User: The target is a YdhG-like domain-containing protein from Pseudomonadota.

Target sequence: MSALFRLSGAVRSAPEVAAWFGASGAGQRRFIEPWFDRIRACGADVVELLHDGHPTACIQDAAFAYVDTFAAHSNIGFFHGTELPDPAGLLEGTGKRMRHVKLRWGRETDDVALQALIDAAYRDIRMRLGR

Starting minibinder sequence: PTVEELFKALGGDLDAIKLFIIEELAQEFLNNLDEYIEQAEELLAKASEKDRKTVQELLNWFLAVREELASEGSDDESGKKSYYQ

Structure prediction before any mutation:
């Protein structure tokens, strides 16, 4: 039974998250922003903060997803990724609980499968909170 | 398009240049990365004072992309970022 990732300070609309997407020279961040919007749209109870330098989504203080970007790709991360159904095989990573999906530019993304993972992560964290 | 042409067409706006490459030129860019690096180095050598920082940042990004692709070919990059509570 995995412990929750408890992060204090998440709010409905975090100024630091908006600044992260709007930073000068941050074209990669603008690329991944629509996927963070899909994470936000999972429910009215989704709140956010900038954690460890990354836009991070929570329900209350329980983190379930984040986005990040690198020089040649972007990641959508799931704090409890090992618990998620992944029939399309999108999840990568070697962490004890965390997994991510790597989005490589110029490559077609299975958007339906990725949205299903986002939805599953949201349902999983609500279940863990008894909601 | 060449790096100089992109720079001029997008008004030297680093965000716009990066996003255009990512969204419109990704495969060409990745397949021809060394050529893009050379072009950025040439542009940097002749850049005006006002443009020098932006061209340097663009070149640094190209070099970082090359480094990342080289490490992907030599090891498993998944899970490099670690979160702990």
């Amino acid at each position: 039974m995995s412990a929750l990732f408890r992060l204090s300070g998440a709010v409905r609309s975090a100024p630091e998250v908006a600044a992260w997407f709007g930073a000068s020279g941050a074209g990669q961040r603008r690329f991944i922003e629509p996927w963070f919007d899909r994470i936000r749209a999972c429910g009215a109870d989704v709140v956010e903060l900038l954690h460890d330098g990354h836009p991070t989504a929570c329900i209350q203080d329980a983190a379930f997803a984040y986005v990040d970007t690198f020089a040649a790709h972007s990641n959508i991360g799931f704090f409890h990724g090992t618990e998620l159904p992944d029939p399309a095989g999108l999840l990568e990573g070697t962490g004890k609980r965390m997994r991510h999906v790597k989005l490589r530019w110029g490559r077609e993304t299975d958007d339906v499968a990725l949205q299903a993972l986002i939805d599953a992560a949201y349902r999983d964290i609500r279940m863990r909170l008894g909601r | 398009p060449t790096v100089e042409e992109l720079f001029k067409a997008l008004g030297g706006d680093l965000d716009a240049i990066k996003l255009f490459i990512i969204e419109e030129l990704a495969q060409e860019f990745l397949n021809n990365l060394d050529e893009y690096i050379e072009q950025a180095e040439e542009l940097l050598a002749k850049a005006s004072e006002k443009d020098r920082k932006t061209v340097q940042e663009l070149l640094n990004w190209f070099l970082a992309v090359r480094e990342e692709l080289a490490s992907e070919g030599s090891d498993d990059e998944s899970g490099k970022k670690s979160y702990y509570q």

All structures and binding changes here are computed predictions, not measurements.

The first step is W61M with S78N. Binder Trp61 rests against target Gln28, Ala71 and Trp105 and hydrogen-bonds to the Ala71 backbone, while binder Ser78 has no lasting contact. Does this pair improve recognition of the target?

Reply: No, predicted recognition worsens greatly, and the binder cannot be placed with confidence. Methionine lacks tryptophan's broad ring and hydrogen-bond donor, a likely cause, though S78N may contribute. The starting design stays.

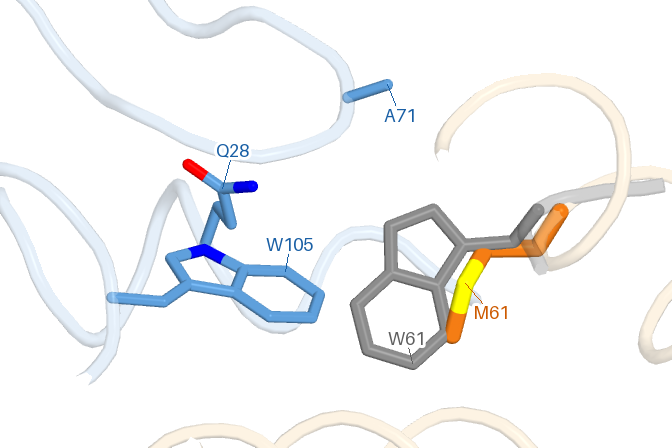
W61M beside target Gln28, Ala71 and Trp105, with the old side chain gray, the new one orange and target residues blue. Each close-up shows one of several predicted models, with close polar atoms joined by dashes; the text follows the consensus of the predictions, so the two can differ.

User: Binder Gln27 and Leu30, in helix 2, only graze target Gly106 and Trp105, respectively. If we introduce Q27P and L30V, should we expect improvement?

Reply: Yes, improvement is expected, and this becomes the best design so far. Binder Pro27 settles against target Gly106, and Val30 against target Trp105. Binder Asp15 also gains a salt bridge to target Arg30. Compact nonpolar side chains may fit this patch more closely, though neither substitution is tested alone.

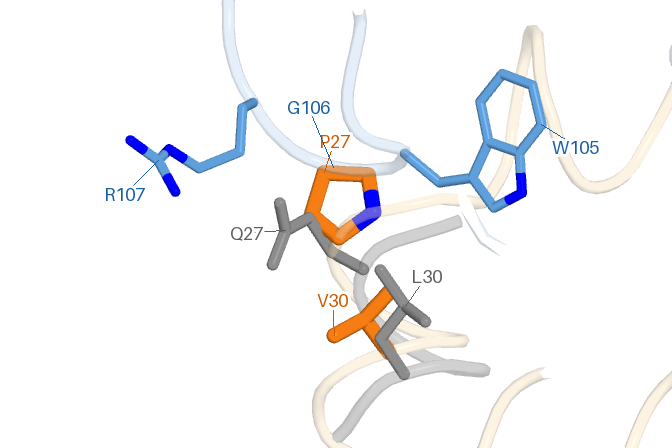
Q27P and L30V with target Trp105, Gly106 and Arg107.

User: Binder Ala26 lies against target Trp105, while the binder's terminal Gln85 has no stable partner. Suppose A26F and Q85H are added. Does it become a poorer binder?

Reply: Yes, a poorer one is predicted, so both are dropped. Phe26 reaches target Ala72 as well as Trp105, but the binder shifts and its Leu19 leaves target Phe31. The ring may be too bulky for the space alanine fills.

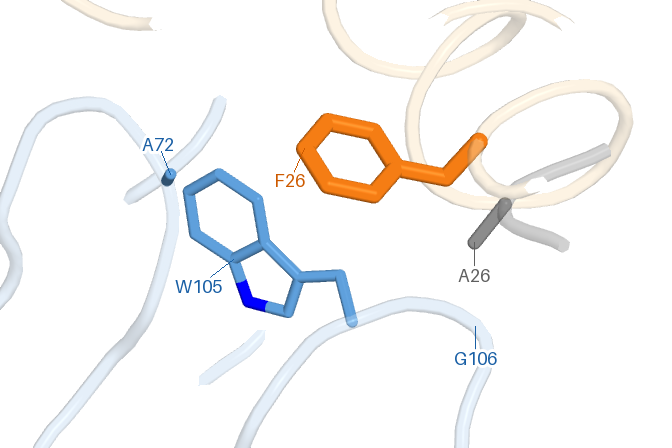
A26F with target Ala72, Trp105 and Gly106.

User: Binder Trp61 hydrogen-bonds to the backbone of target Ala71, and binder Tyr83 touches target Asp52 and His54. Is W61M with Y83T tolerated without loss of affinity?

Reply: No, much of the predicted affinity is lost, and the pair is discarded. Neither new residue keeps a steady contact, and the binder moves, separating its Leu14 from target Gly25. Removing both aromatic rings plausibly takes away support at two separate places.

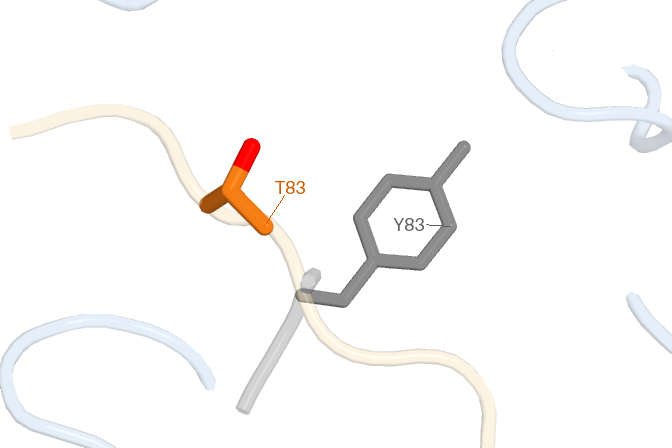
Y83T, with the earlier binder overlaid on the variant's pose.

User: Binder Glu68, in helix 3, hydrogen-bonds to target His73 and the backbone of Ala71 and Ala72. Binder Tyr84 has no consistent contact. Do E68V and Y84T confer improved recognition?

Reply: No, modelled recognition is far worse, with no reliable binding position, so neither is kept. Valine's side chain cannot form glutamate's hydrogen bonds, which probably matters, although the effect of Y84T cannot be separated.

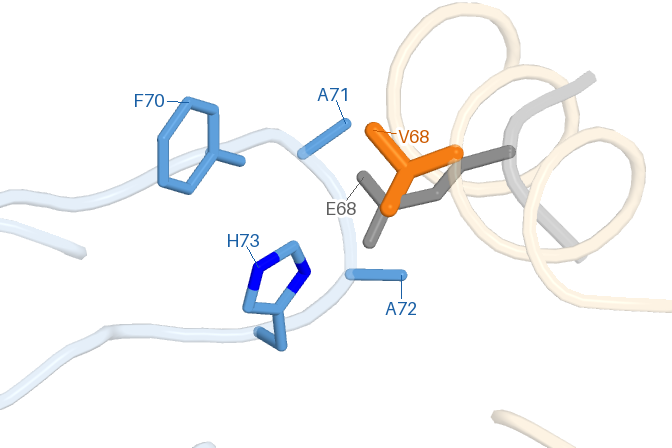
E68V overlaid on the earlier pose, with target Phe70, Ala71, Ala72 and His73.

User: Binder Leu14 leans on target Gly25, and binder Trp61 on target Ala71. With L14N and W61N, should we expect the binder to improve?

Reply: No, expect a steep decline, and the best design so far stands. The prediction finds no convincing placement. Small polar asparagines presumably cannot replace the nonpolar surface that leucine and tryptophan supply.

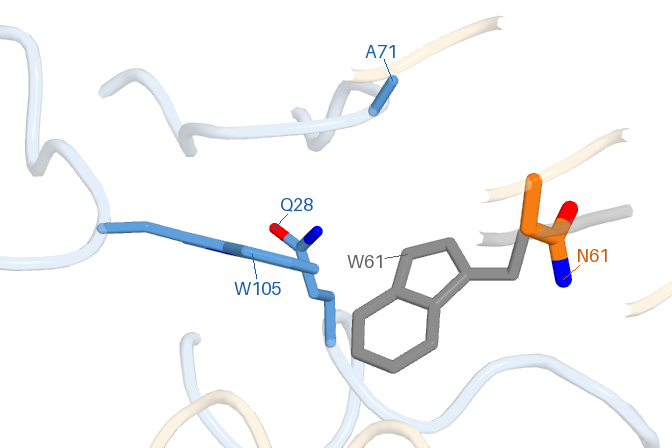
W61N with target Gln28, Ala71 and Trp105.

User: Binder Ala26 meets target Trp105, and binder Val65 sits against target Ala71 and Ala72. Would A26Q with V65Y make a poorer binder?

Reply: Yes, a poorer one in the prediction, so neither carries forward. Gln26 adds target Gly106 and Tyr65 adds target Trp105, but the binder repositions. Its Leu19, Pro27 and Leu69 lose target Phe31, Gly106 and Ala72, respectively. The larger side chains seem to gain contacts at their neighbors' expense.

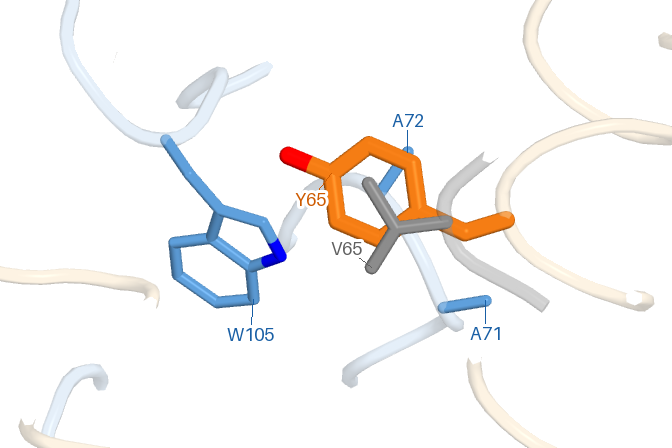
V65Y with target Ala71, Ala72 and Trp105.

User: Binder Glu68 bonds to target Ala71, Ala72 and His73, while binder Tyr83 meets target Asp52 and His54. Are E68Q and Y83K tolerated without loss of affinity?

Reply: No, computed affinity falls, and both are set aside. Gln68 preserves the hydrogen bonds, but Lys83 has no steady partner, and binder Asp15 loses its salt bridge to target Arg30. The cost could come from the missing tyrosine ring or from weaker bonds to an uncharged glutamine.

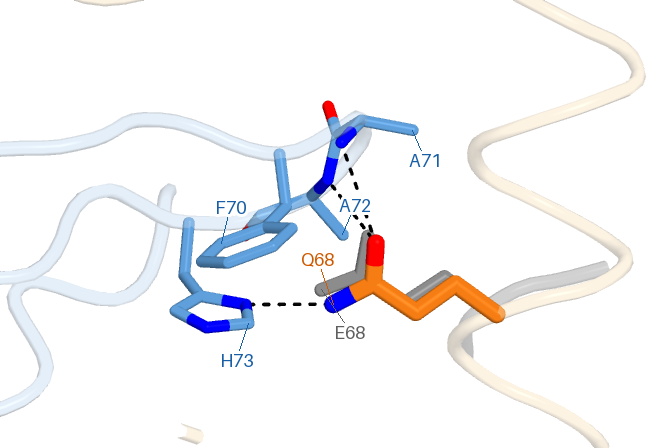
E68Q with target Phe70, Ala71, Ala72 and His73.

User: Binder Ala26 touches target Trp105, and binder Lys81 currently has no lasting contact. Does A26K with K81I improve recognition?

Reply: No, predicted recognition drops sharply, so the pair is rejected. Ile81 nestles among target His51, His54, Tyr66, Phe79 and Met98, yet the binder shifts. Lys26 meets target Gly106 instead of Trp105, and binder Pro27 loses Gly106. A long lysine may disrupt more than the new packing repays.

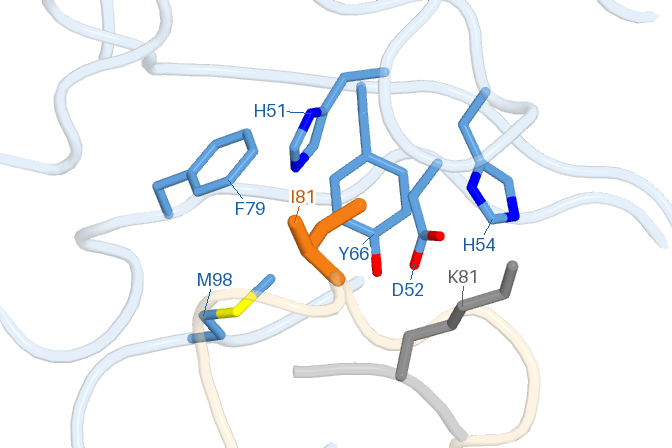
K81I with target His51, Asp52, His54, Tyr66, Phe79 and Met98, the earlier binder overlaid on the variant's pose.

User: Binder Asp15 hydrogen-bonds to the backbone of target Gly25, Ala26 and Gly27 and pairs with Arg30. Binder Lys80 has no stable partner. If we introduce D15E and K80F, should we expect improvement?

Reply: No, expect a large decline, with no dependable pose. Neither is retained. Glutamate keeps the charge but may be too long so near the target backbone, and phenylalanine could also disturb the binder's loop.

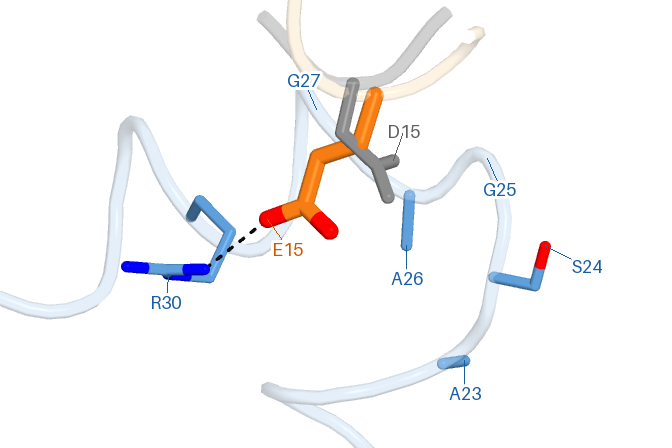
D15E with target Ala23, Ser24, Gly25, Ala26, Gly27 and Arg30.

User: Binder Lys18 touches target Gly27 and hydrogen-bonds to Gln28 and the Gly25 backbone. Binder Glu23 rests on target Phe31. Suppose K18Q and E23T are present. Is the binder poorer?

Reply: No, it is predicted to be better, and both join the best design so far. Gln18 hydrogen-bonds to the backbone of target Gly27, Thr23 stays on target Phe31, and binder Trp61 regains target Gln28. Shorter, neutral side chains may be cheaper to bury here, though either substitution could be responsible.

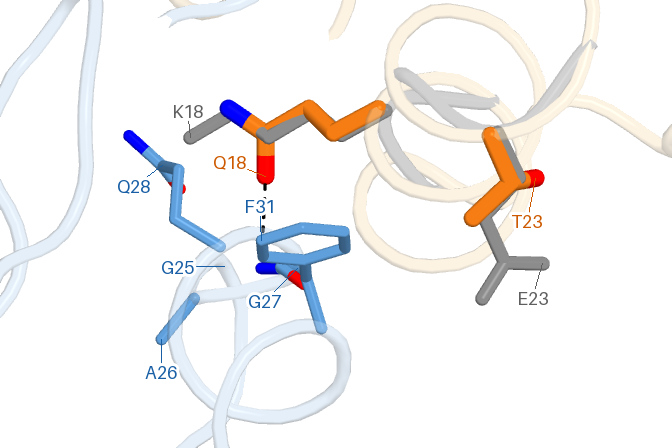
K18Q and E23T with target Gly25, Ala26, Gly27, Gln28 and Phe31.

User: Binder Ala26 still meets target Trp105, and binder Tyr84 now touches target Met98. Is A26Q with Y84F tolerated without loss of affinity?

Reply: No, modelled affinity decreases, so neither stays. Gln26 extends to target Gly106 and the binder moves, its Pro27 and Val30 losing target Gly106 and Trp105. Phe84 has no steady contact. Crowding at position 26 is plausible, and the missing tyrosine hydroxyl may also count.

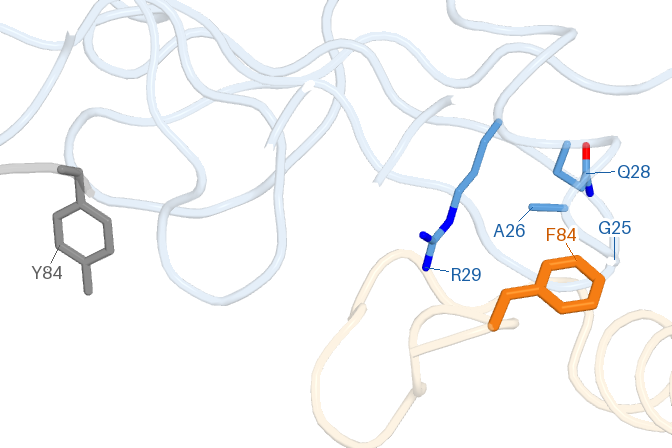
Y84F with target Gly25, Ala26, Gln28 and Arg29, the earlier binder overlaid on the variant's pose.

User: Binder Glu72 forms a salt bridge with target Arg104, while binder Gln85 has no regular partner. Do E72D and Q85I confer improved recognition?

Reply: No, recognition is predicted to worsen, and both are dropped. The pose changes, and neither new residue holds on to the target. Aspartate, one carbon shorter, may simply fail to reach the arginine, though Q85I could share the blame.

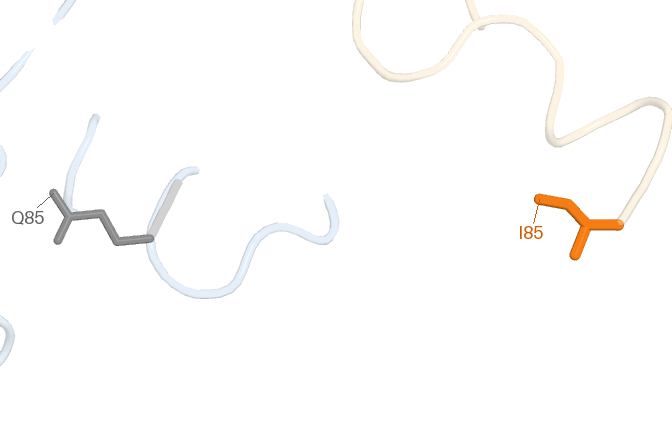
Q85I, with the earlier binder overlaid on the variant's pose.

User: Binder Asp15 now touches target Ser24, bonds to the target backbone at Gly25 and Ala26, and pairs with Arg30. Binder Leu25 has no steady contact. Should we expect D15A with L25E to improve the binder?

Reply: Yes, improvement is expected, making this the best design so far. Ala15 fits against target Gly25, Ala26 and Arg30 without the hydrogen bonds or salt bridge, and Glu25 finds no lasting partner. The contacts do not explain the gain. Perhaps stripping water from aspartate costs more than its bonds return, or Glu25 helps indirectly.

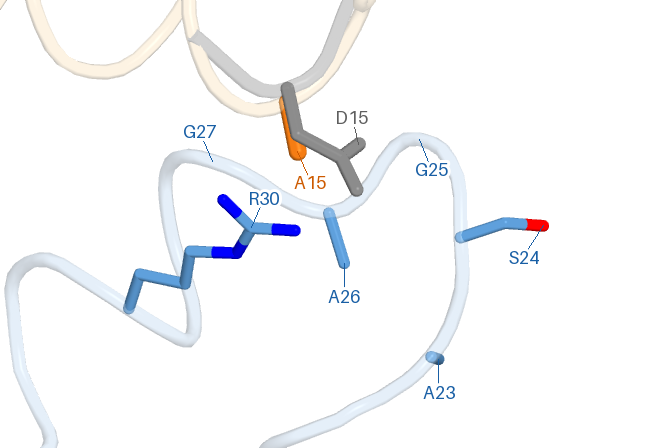
D15A with target Ala23, Ser24, Gly25, Ala26, Gly27 and Arg30.

User: Binder Ala15 lies against target Gly25, Ala26 and Arg30, and binder Glu68 bonds to target Ala71, Ala72 and His73. Would A15N with E68A give a poorer binder?

Reply: Yes, a far poorer one is predicted, so neither is adopted. Asn15 bonds to the backbone of target Ala23, Gly25 and Ala26, but Ala68 only brushes target Ala71 and Ala72. The binder shifts, and its Trp61 and Val65 leave Ala71. This suggests that Glu68 helps hold helix 3 in place, although Asn15 may also encourage the move.

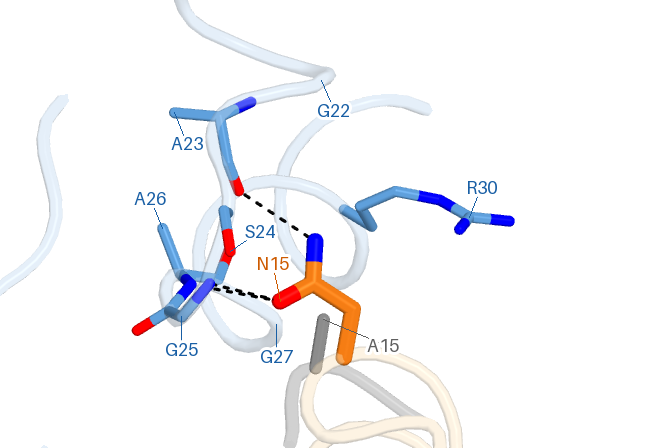
A15N with target Gly22, Ala23, Ser24, Gly25, Ala26, Gly27 and Arg30.

User: Binder Leu14 contacts target Gly25, and binder Ala26 contacts target Trp105. Are L14T and A26T tolerated without loss of affinity?

Reply: No, predicted affinity falls greatly, and both are discarded. The threonines keep those contacts and Thr26 adds target Gly106. However, binder Pro27 loses Gly106, Val65 leaves target Ala72, and Tyr84 loses a hydrogen bond to target Asp52. Threonine's branching may crowd position 26, and it generally favors helices less than alanine or leucine.

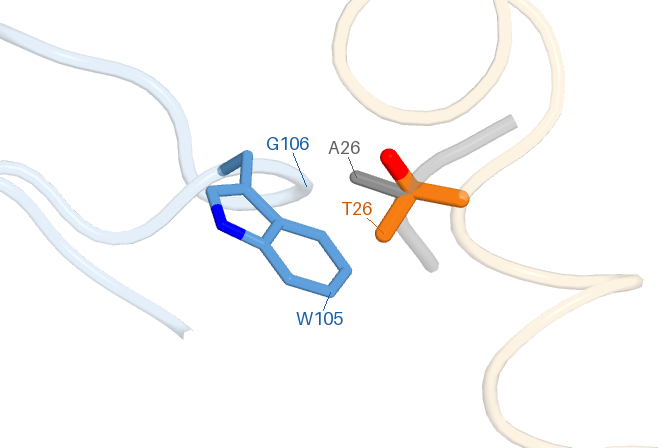
A26T with target Trp105 and Gly106.

User: Which design is best overall, and what does this target want from a binder?

Reply: The best carries D15A, K18Q, E23T, L25E, Q27P and L30V. It is predicted to bind far better than the start, with a confidently modelled interface.

Final sequence: PTVEELFKALGGDLAAIQLFIITEEAPEFVNNLDEYIEQAEELLAKASEKDRKTVQELLNWFLAVREELASEGSDDESGKKSYYQ

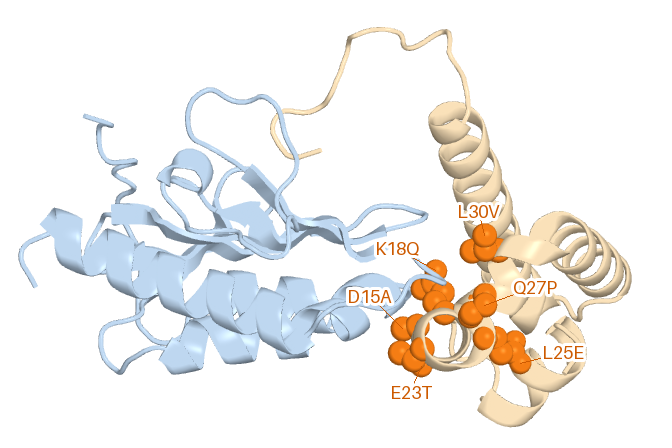
The final complex, with the target pale blue, the binder pale orange and side chains that differ from the start as orange spheres.

The predictions favor a compact, uncharged face on binder helix 2, though paired substitutions make each position's role an inference. Binder Leu14 and Ala15 cover the target loop around Gly25, and Gln18 bonds to the backbone of target Gly27. Binder Leu19, Ile22 and Thr23 gather on target Phe31, while binder Ala26, Pro27 and Val30 fit against target Trp105 and Gly106.

On helix 3, they favor aromatic Trp61 and hydrogen-bonding Glu68, supported by nonpolar Val65 and Leu69, against the target stretch from Ala71 to His73. Binder Glu72 supplies an acid long enough to reach target Arg104. In the binder's tail, Tyr83 and Tyr84 meet target Met98, and Tyr84 bonds to target Asp52, although tail contacts vary between designs.

The predictions argue against replacing binder Trp61, Glu68 or either tail tyrosine, shortening Glu72, or putting anything larger than alanine at position 26. They favor a close fit over extra contacts that displace existing ones.